# Nanobody design against an Actinomycetes DUF7878 protein

The target is a DUF7878 domain-containing protein from Actinomycetes, possibly one domain of a longer chain. The binder is a 116-residue nanobody, numbered sequentially rather than by an antibody scheme.

Target sequence: MRIDYHGINAADLRGSTIADYLVNIEADFELSDEAGVIYSEFAFPIAELARELARWIAQGEDVATDFSFSSLSFPEPGSVTITRSGSGWTAGSMFADDRTPAPVPWAVLARGIEGFVEDVRKDVAALGIDPSFIGATRD

Starting nanobody: QVQLVESGGGLVQPRGSLRLSCAASGFTIKGFAMSWYRQAPGKEREMVSTISAINGRTNYSDSVKGRFTISRDNAKNTVYLHMNSLKPEDTAVYYCNAISLKNLPWGQGTQVTVSS

In silico complex, binder last:
């Protein structure tokens, strides 16, 4: 699973509440696997996704239930999903085609998510915004 | 093979209308945000309009807002651009593509010419 983004910006940001950050820090977004792109979107709430994935991965494999991104910016959840599948996990989107990505081990998934969260934290900081609201994937 | 085929362009008088189509093959547009771009001679390709993968949310450049309407038909694997109130400055080759960091191949585009 790869999460790529481009053009992160806070162009519409007017306040400094956590909700303001979750809604107004946006990017062009791509979710992909080894077979190709699964789902893409514009003006995607990239910092909100990073925050929710950081919280989810921090639970650990034994505790984690399936992930379904519930965003303040969308009326329906599931733009990004991560589902237990046998001994591994599959990333997907409820709004994409009905293909089933190959499962990956939790360790591979966690490393990818940790890298993504760290990249978003750095990019949010580069916009002049304190990235602490995103949290950390580990203590 | 991934392919995008634009059609529906032509020569039109000012204040006229055109409808462009973008037929995709080799991939399914469902799950992708789709965009129209245009390129006038000697200028860089610019975004004109974008439509969301999820909820039909749309965005327009300031220069076309209120005059152009983007739509999609996932069952036909096709994106549309309805252009009203056309102006000479809308003269360009129009392209569609998916929003993707992997940069899908461009089609040949469709020429729109608005007489001055």
């Amino acid at each position: 699973m790869r999460i790529d983004y481009h053009g992160i910006n806070a162009a519409d940001l007017r306040g400094s509440t956590i909700a303001d950050y979750l809604v107004n820090i946006e990017a062009d977004f791509e979710l992909s696997d080894e077979a190709g792109v699964i789902y893409s979107e514009f003006a995607f709430p990239i910092a909100e996704l990073a925050r929710e994935l950081a919280r989810w991965i921090a639970q650990g494999e034994d505790v984690a239930t399936d992930f379904s991104f519930s965003s303040l910016s969308f009326p329906e959840p599931g733009s990004v999903t991560i589902t237990r599948s046998g001994s591994g996990w599959t990333a997907g989107s409820m709004f994409a085609d009905d293909r089933t990505p190959a499962p990956v081990p939790w360790a591979v998934l966690a490393r990818g998510i940790e890298g993504f969260v760290e990249d978003v934290r750095k990019d949010v900081a580069a916009l002049g915004i304190d990235p602490s609201f995103i949290g950390a994937t580990r203590d | 093979q991934v392919q995008l085929v634009e059609s529906g362009g032509g020569l039109v008088q000012p204040r006229g209308s055109l409808r462009l189509s973008c037929a995709a093959s080799g991939f399914t547009i469902k799950g992708f945000a789709m965009s129209w771009y245009r390129q006038a001679p000697g200028k860089e390709r610019e975004m004109v309009s974008t439509i969301s993968a999820i909820n039909g949310r749309t965005n327009y450049s300031d220069s076309v807002k209120g005059r152009f309407t983007i739509s999609r038909d996932n069952a036909k694997n096709t994106v549309y651009l309805h252009m009203n109130s056309l102006k000479p400055e809308d003269t360009a080759v129009y392209y569609c593509n998916a929003i993707s960091l992997k940069n899908l191949p461009w089609g040949q585009g469709t020429q729109v010419t608005v007489s001055s």

The target's site includes strand residues D4 to H6, D28 to E30 and I38 to E41, flanked by loop residues including V37, F42, A43, F74 and M94 to D98. It mixes acidic and hydrophobic side chains. All structures and binding effects here are computed and await experimental testing.

## I51L, S52R, S100L and L101I

Together, I51L, S52R, S100L and L101I are predicted to weaken binding. In the starting nanobody, I51 grazes target F42, S52 hydrogen-bonds to target E41, and S100 and L101 both engage target E30. The candidate has no reliable pose, but larger side chains replacing both serines could disrupt their hydrogen bonds.

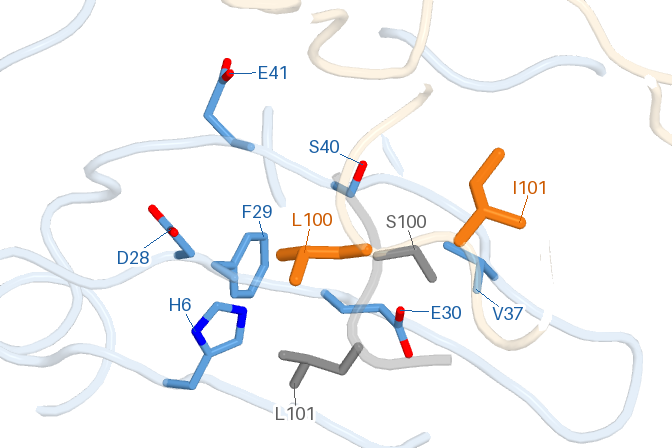
S100L and L101I near target H6, E30 and V37, with old side chains gray, new ones orange and target residues blue. Dashes in these pictures mark polar contacts in a single prediction; the text goes by what most predictions agree on, which may be fewer bonds.

## R57Y, N59R and L101K

The predicted effect of R57Y, N59R and L101K is negative. Binder R57 and N59 contact target F42, while L101 in CDR3 lies against target D4, Y5, H6 and E30. Lysine might seem suited to those acids, but it may pack less well than leucine. With the binding mode uncertain, the cause stays open.

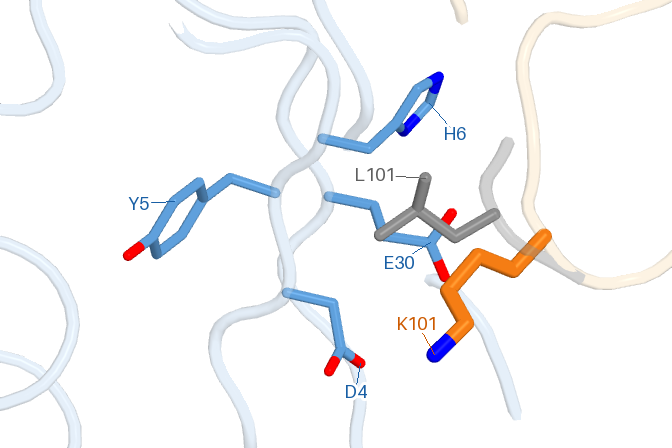
L101K beside target D4, Y5, H6 and E30.

## F32H, A33R, T50I and I54W

A candidate with F32H, A33R, T50I and I54W is expected to be a much weaker binder. Binder F32 and T50 rest on target V37 and F42, A33 pairs its backbone with target S40, and I54 sits among target Y39, F74, S79 and F95. No dependable pose emerges; arginine and tryptophan may be too large for these positions.

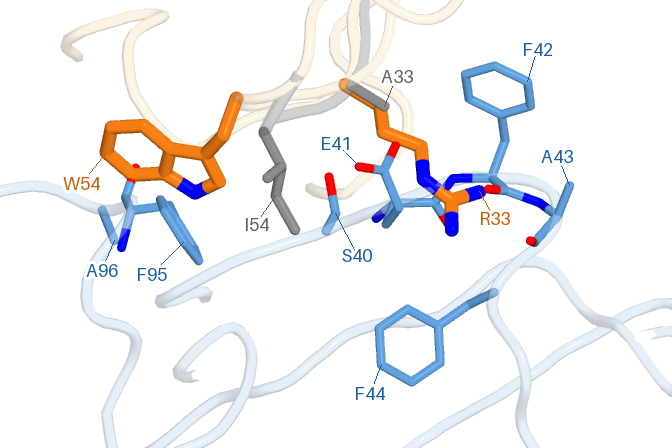
I54W and A33R overlaid on the earlier pose, near target S40, E41, F42 and F95.

## T50S, S52K and K102T

Combining T50S, S52K and K102T is predicted to strengthen binding greatly. In CDR2, S50 still packs against target F42. K52 trades serine's hydrogen bond to target E41 for packing along E41 and F42 and a hydrogen bond to the A43 backbone, which suits lysine's long chain and polar tip. In CDR3, position 102 leaves target V37 and forms a backbone hydrogen bond with target E30.

Elsewhere, binder A33 gains target F42, I54 exchanges target Y39 for M94 and a backbone hydrogen bond to E41, and R57 loses its hydrogen bond. No single mutation can take the credit, and all three enter the working design.

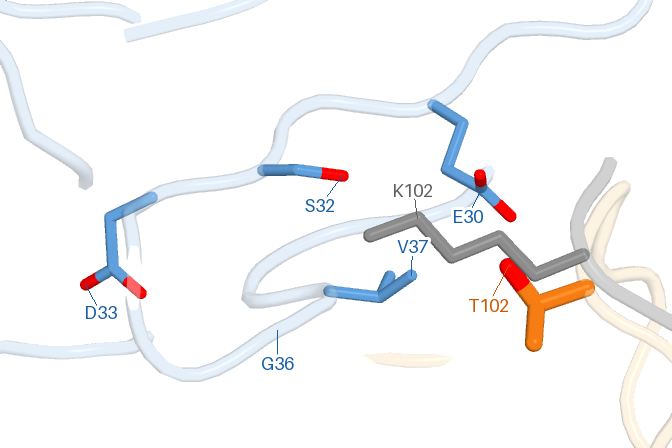
K102T near target E30, G36 and V37.

## I51F

I51F alone is predicted to be strongly deleterious. Binder I51 only brushes target F42, and the candidate cannot be placed reliably, so contacts explain little. This position usually faces the nanobody core, where a bulky ring could distort CDR2.

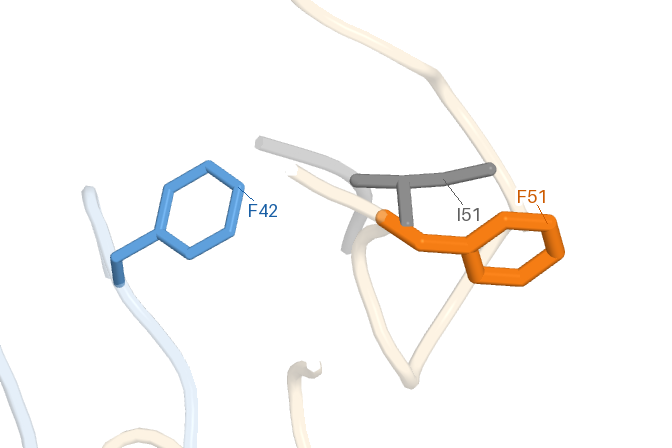
I51F beside target F42.

## A53L, L101D and T102A

With A53L, L101D and T102A, the nanobody is predicted to bind far worse. Binder A53 fits against target Y39 and F95, while L101 and T102 hydrogen-bond to target E30 through their backbones. The new pose is unresolved, but leucine may crowd the aromatics and aspartate may be repelled by target D4 and E30.

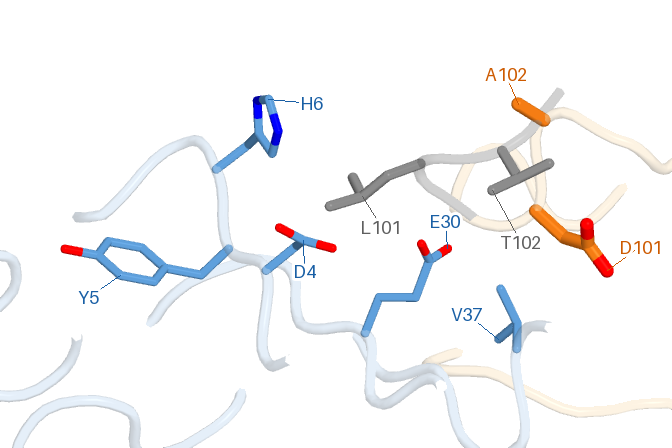
L101D and T102A overlaid on the earlier pose, near target D4, H6, E30 and V37.

## F32R, I51L and L101N

F32R, I51L and L101N are predicted to weaken binding sharply, leaving no trustworthy pose. Binder F32, against target V37, and L101, against target D4 to H6, both become polar, which plausibly costs hydrophobic packing. I51L's share cannot be separated.

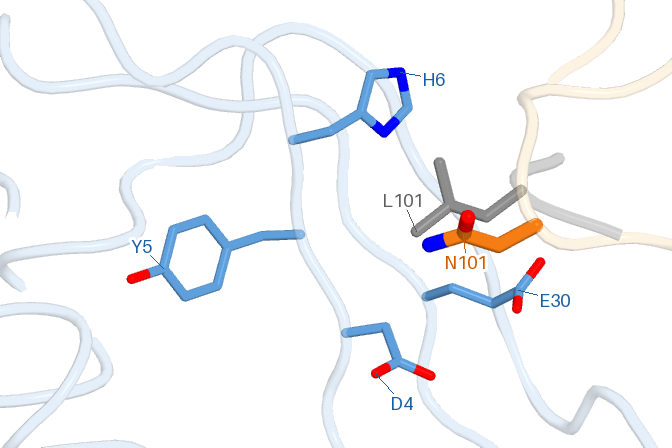
L101N beside target D4, Y5, H6 and E30.

## A53N

For A53N, the predicted effect is strongly negative. Binder A53 tucks its methyl against target Y39 and F95 while its backbone hydrogen-bonds to E41. Although the candidate's placement is uncertain, this result and the earlier set containing A53L suggest little room for a larger side chain, polar or not.

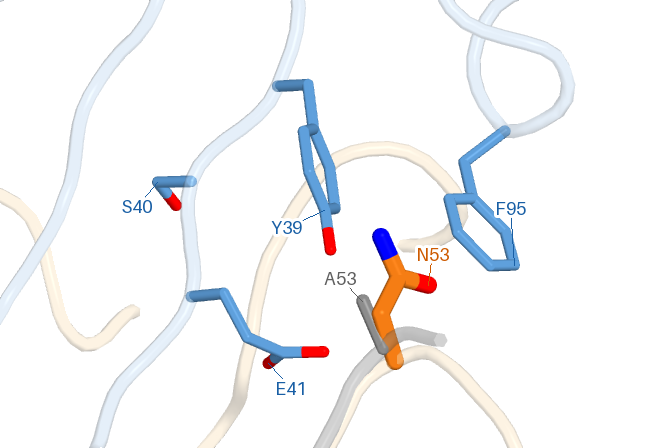
A53N among target Y39, S40, E41 and F95.

## A33S, S50G and I99P

The set A33S, S50G and I99P is expected to make a far weaker binder. All three original residues touch target F42, and A33 and I99 hydrogen-bond through their backbones to target S40. No pose is dependable, but glycine removes a packing side chain, and proline, lacking an amide hydrogen, could disturb the backbone bonding.

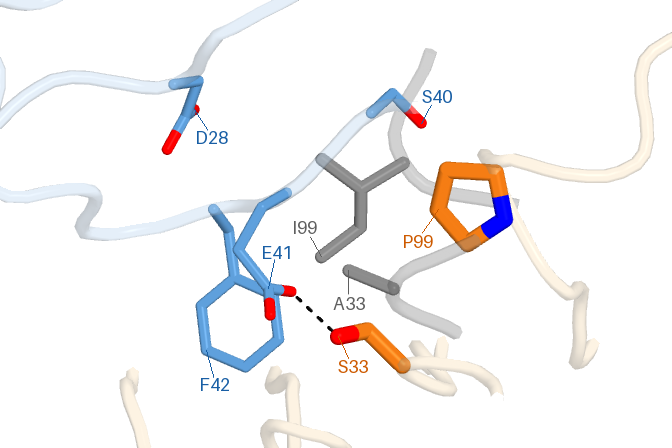
A33S and I99P near target D28, S40, E41 and F42.

## K30G, G31M and L101I

K30G, G31M and L101I together are predicted to be highly deleterious. In CDR1, K30 lies on target F95 and G31 pairs with the target S40 backbone. The candidate docks unreliably; lost packing at 30, crowding at 31 or altered branching at 101 could each contribute.

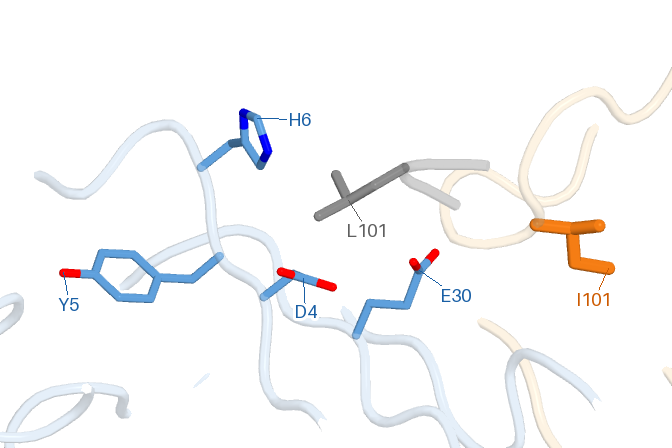
L101I overlaid on the earlier pose, beside target D4, Y5, H6 and E30.

## F32S, N59Y and L101I

The candidate carrying F32S, N59Y and L101I is predicted to bind much worse. Serine removes the ring that meets target V37, and tyrosine adds bulk where N59 meets target F42. No clear pose is available, and L101I, though it recurs, is never tested alone.

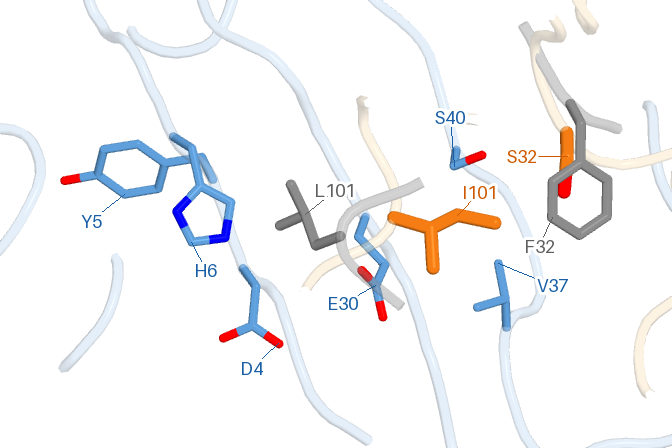
L101I and F32S near target H6, E30, V37 and S40.

## K30R, G31A, R57G and T102S

The mutations K30R, G31A, R57G and T102S are predicted to be beneficial. Binder R30 keeps lysine's packing on target F95, and its guanidinium adds a salt bridge to D97 and a hydrogen bond to the M94 backbone. A31 preserves the pairing with target S40 and adds packing on F95 and A96.

Binder position 57 remains marginal to target F42, and S102 gives up threonine's bond to target E30 without a steady replacement. Binder T28 gains a hydrogen bond to target D98, while I54 loses target M94. The new CDR1 contacts are a plausible, though not isolated, source of the gain. The working design takes all four mutations.

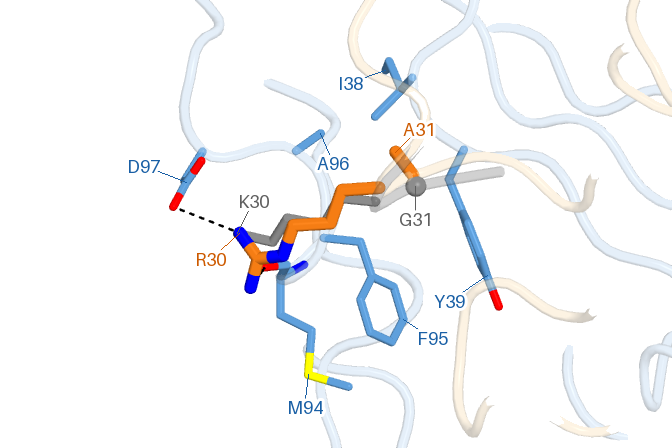
G31A and K30R near target M94, F95, A96 and D97.

## R30G, A31D, I54L and L101F

Introducing R30G, A31D, I54L and L101F is predicted to weaken binding severely. Glycine cannot form the salt bridge to target D97, and aspartate brings charge to target F95 and A96. The other mutations reshape side chains resting on target F74 and F95 (I54) and E30 (L101). These are possible causes only, as the pose is uncertain.

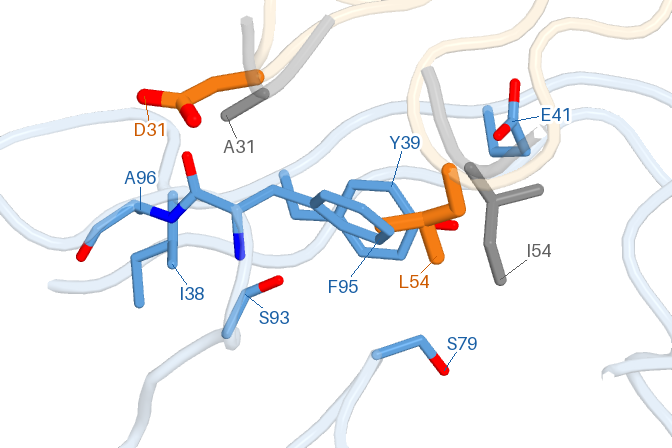
I54L and A31D overlaid on the earlier pose, near target Y39, E41, F95 and A96.

## A31I, F32T and A33N

The predicted effect of A31I, F32T and A33N is markedly negative. Binder A31 and A33 pair with the target S40 backbone, on either side of F32's contact with target V37. No credible pose results, perhaps because enlarging both alanines holds the backbones apart.

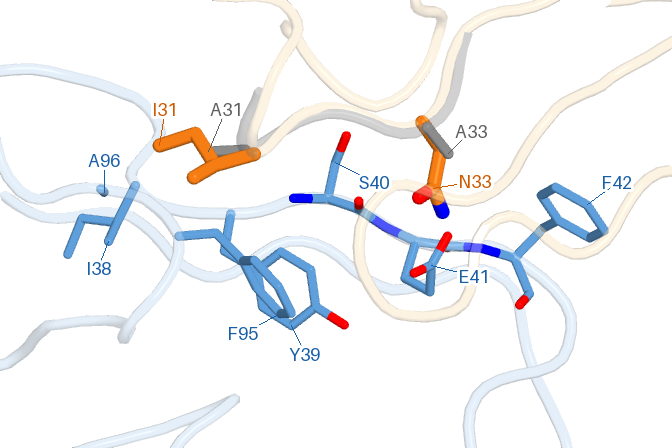
A31I and A33N overlaid on the earlier pose, near target Y39, S40, E41 and F95.

## S100P

S100P is predicted to strengthen binding. Binder S100 only skims target E30, and proline makes no lasting contact, so the benefit is probably indirect, perhaps from stiffening CDR3. Binder F32, I99 and L101 gain packing on target S40, D28 and F29, respectively. Binder T28 loses its bond to target D98, A33 loses one of its bonds to target S40, and I99 leaves target F42. The mutation joins the working design.

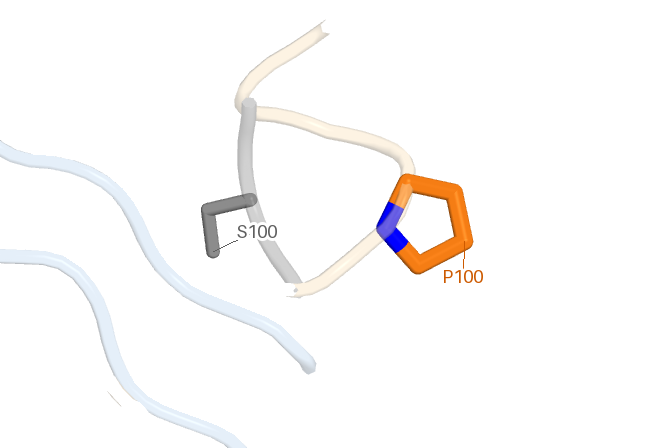
S100P, with the previous binder overlaid on the new pose and no target residue close enough to draw.

## The resulting design

The best design overall carries K30R, G31A, T50S, S52K, R57G, S100P and K102S. It is predicted to bind far better than the start, with a confidently modelled interface in which binder S102 now hydrogen-bonds to target E30 and S40.

Final nanobody: QVQLVESGGGLVQPRGSLRLSCAASGFTIRAFAMSWYRQAPGKEREMVSSIKAINGGTNYSDSVKGRFTISRDNAKNTVYLHMNSLKPEDTAVYYCNAIPLSNLPWGQGTQVTVSS

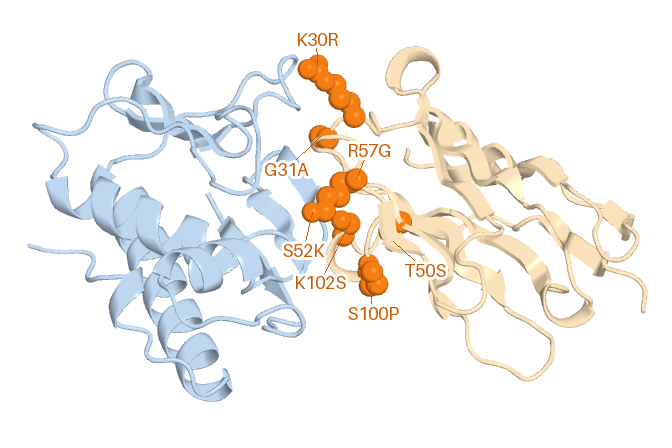
The whole final complex, with the target pale blue, the binder pale orange and side chains that differ from the start as orange spheres.

## What this target asks of a binder

In CDR1, the predictions favor small residues at 31 and 33 that pair with the target S40 backbone, with F32 covering target V37. Arginine at 30 reaches target M94, F95 and D97. In CDR2, they favor S50 and K52 around target F42, alanine at 53 against target Y39, and I54 against target F74 and F95. In CDR3, they favor proline at 100, with I99 on target D28, L101 on target D4, Y5, F29 and E30, and a small polar residue at 102.

The clearest predicted liabilities are I51F and A53N, each tested alone. Replacing binder F32, A33, I54 or L101, or putting anything larger than alanine at 31, also accompanies weaker predicted binding, though always alongside other mutations.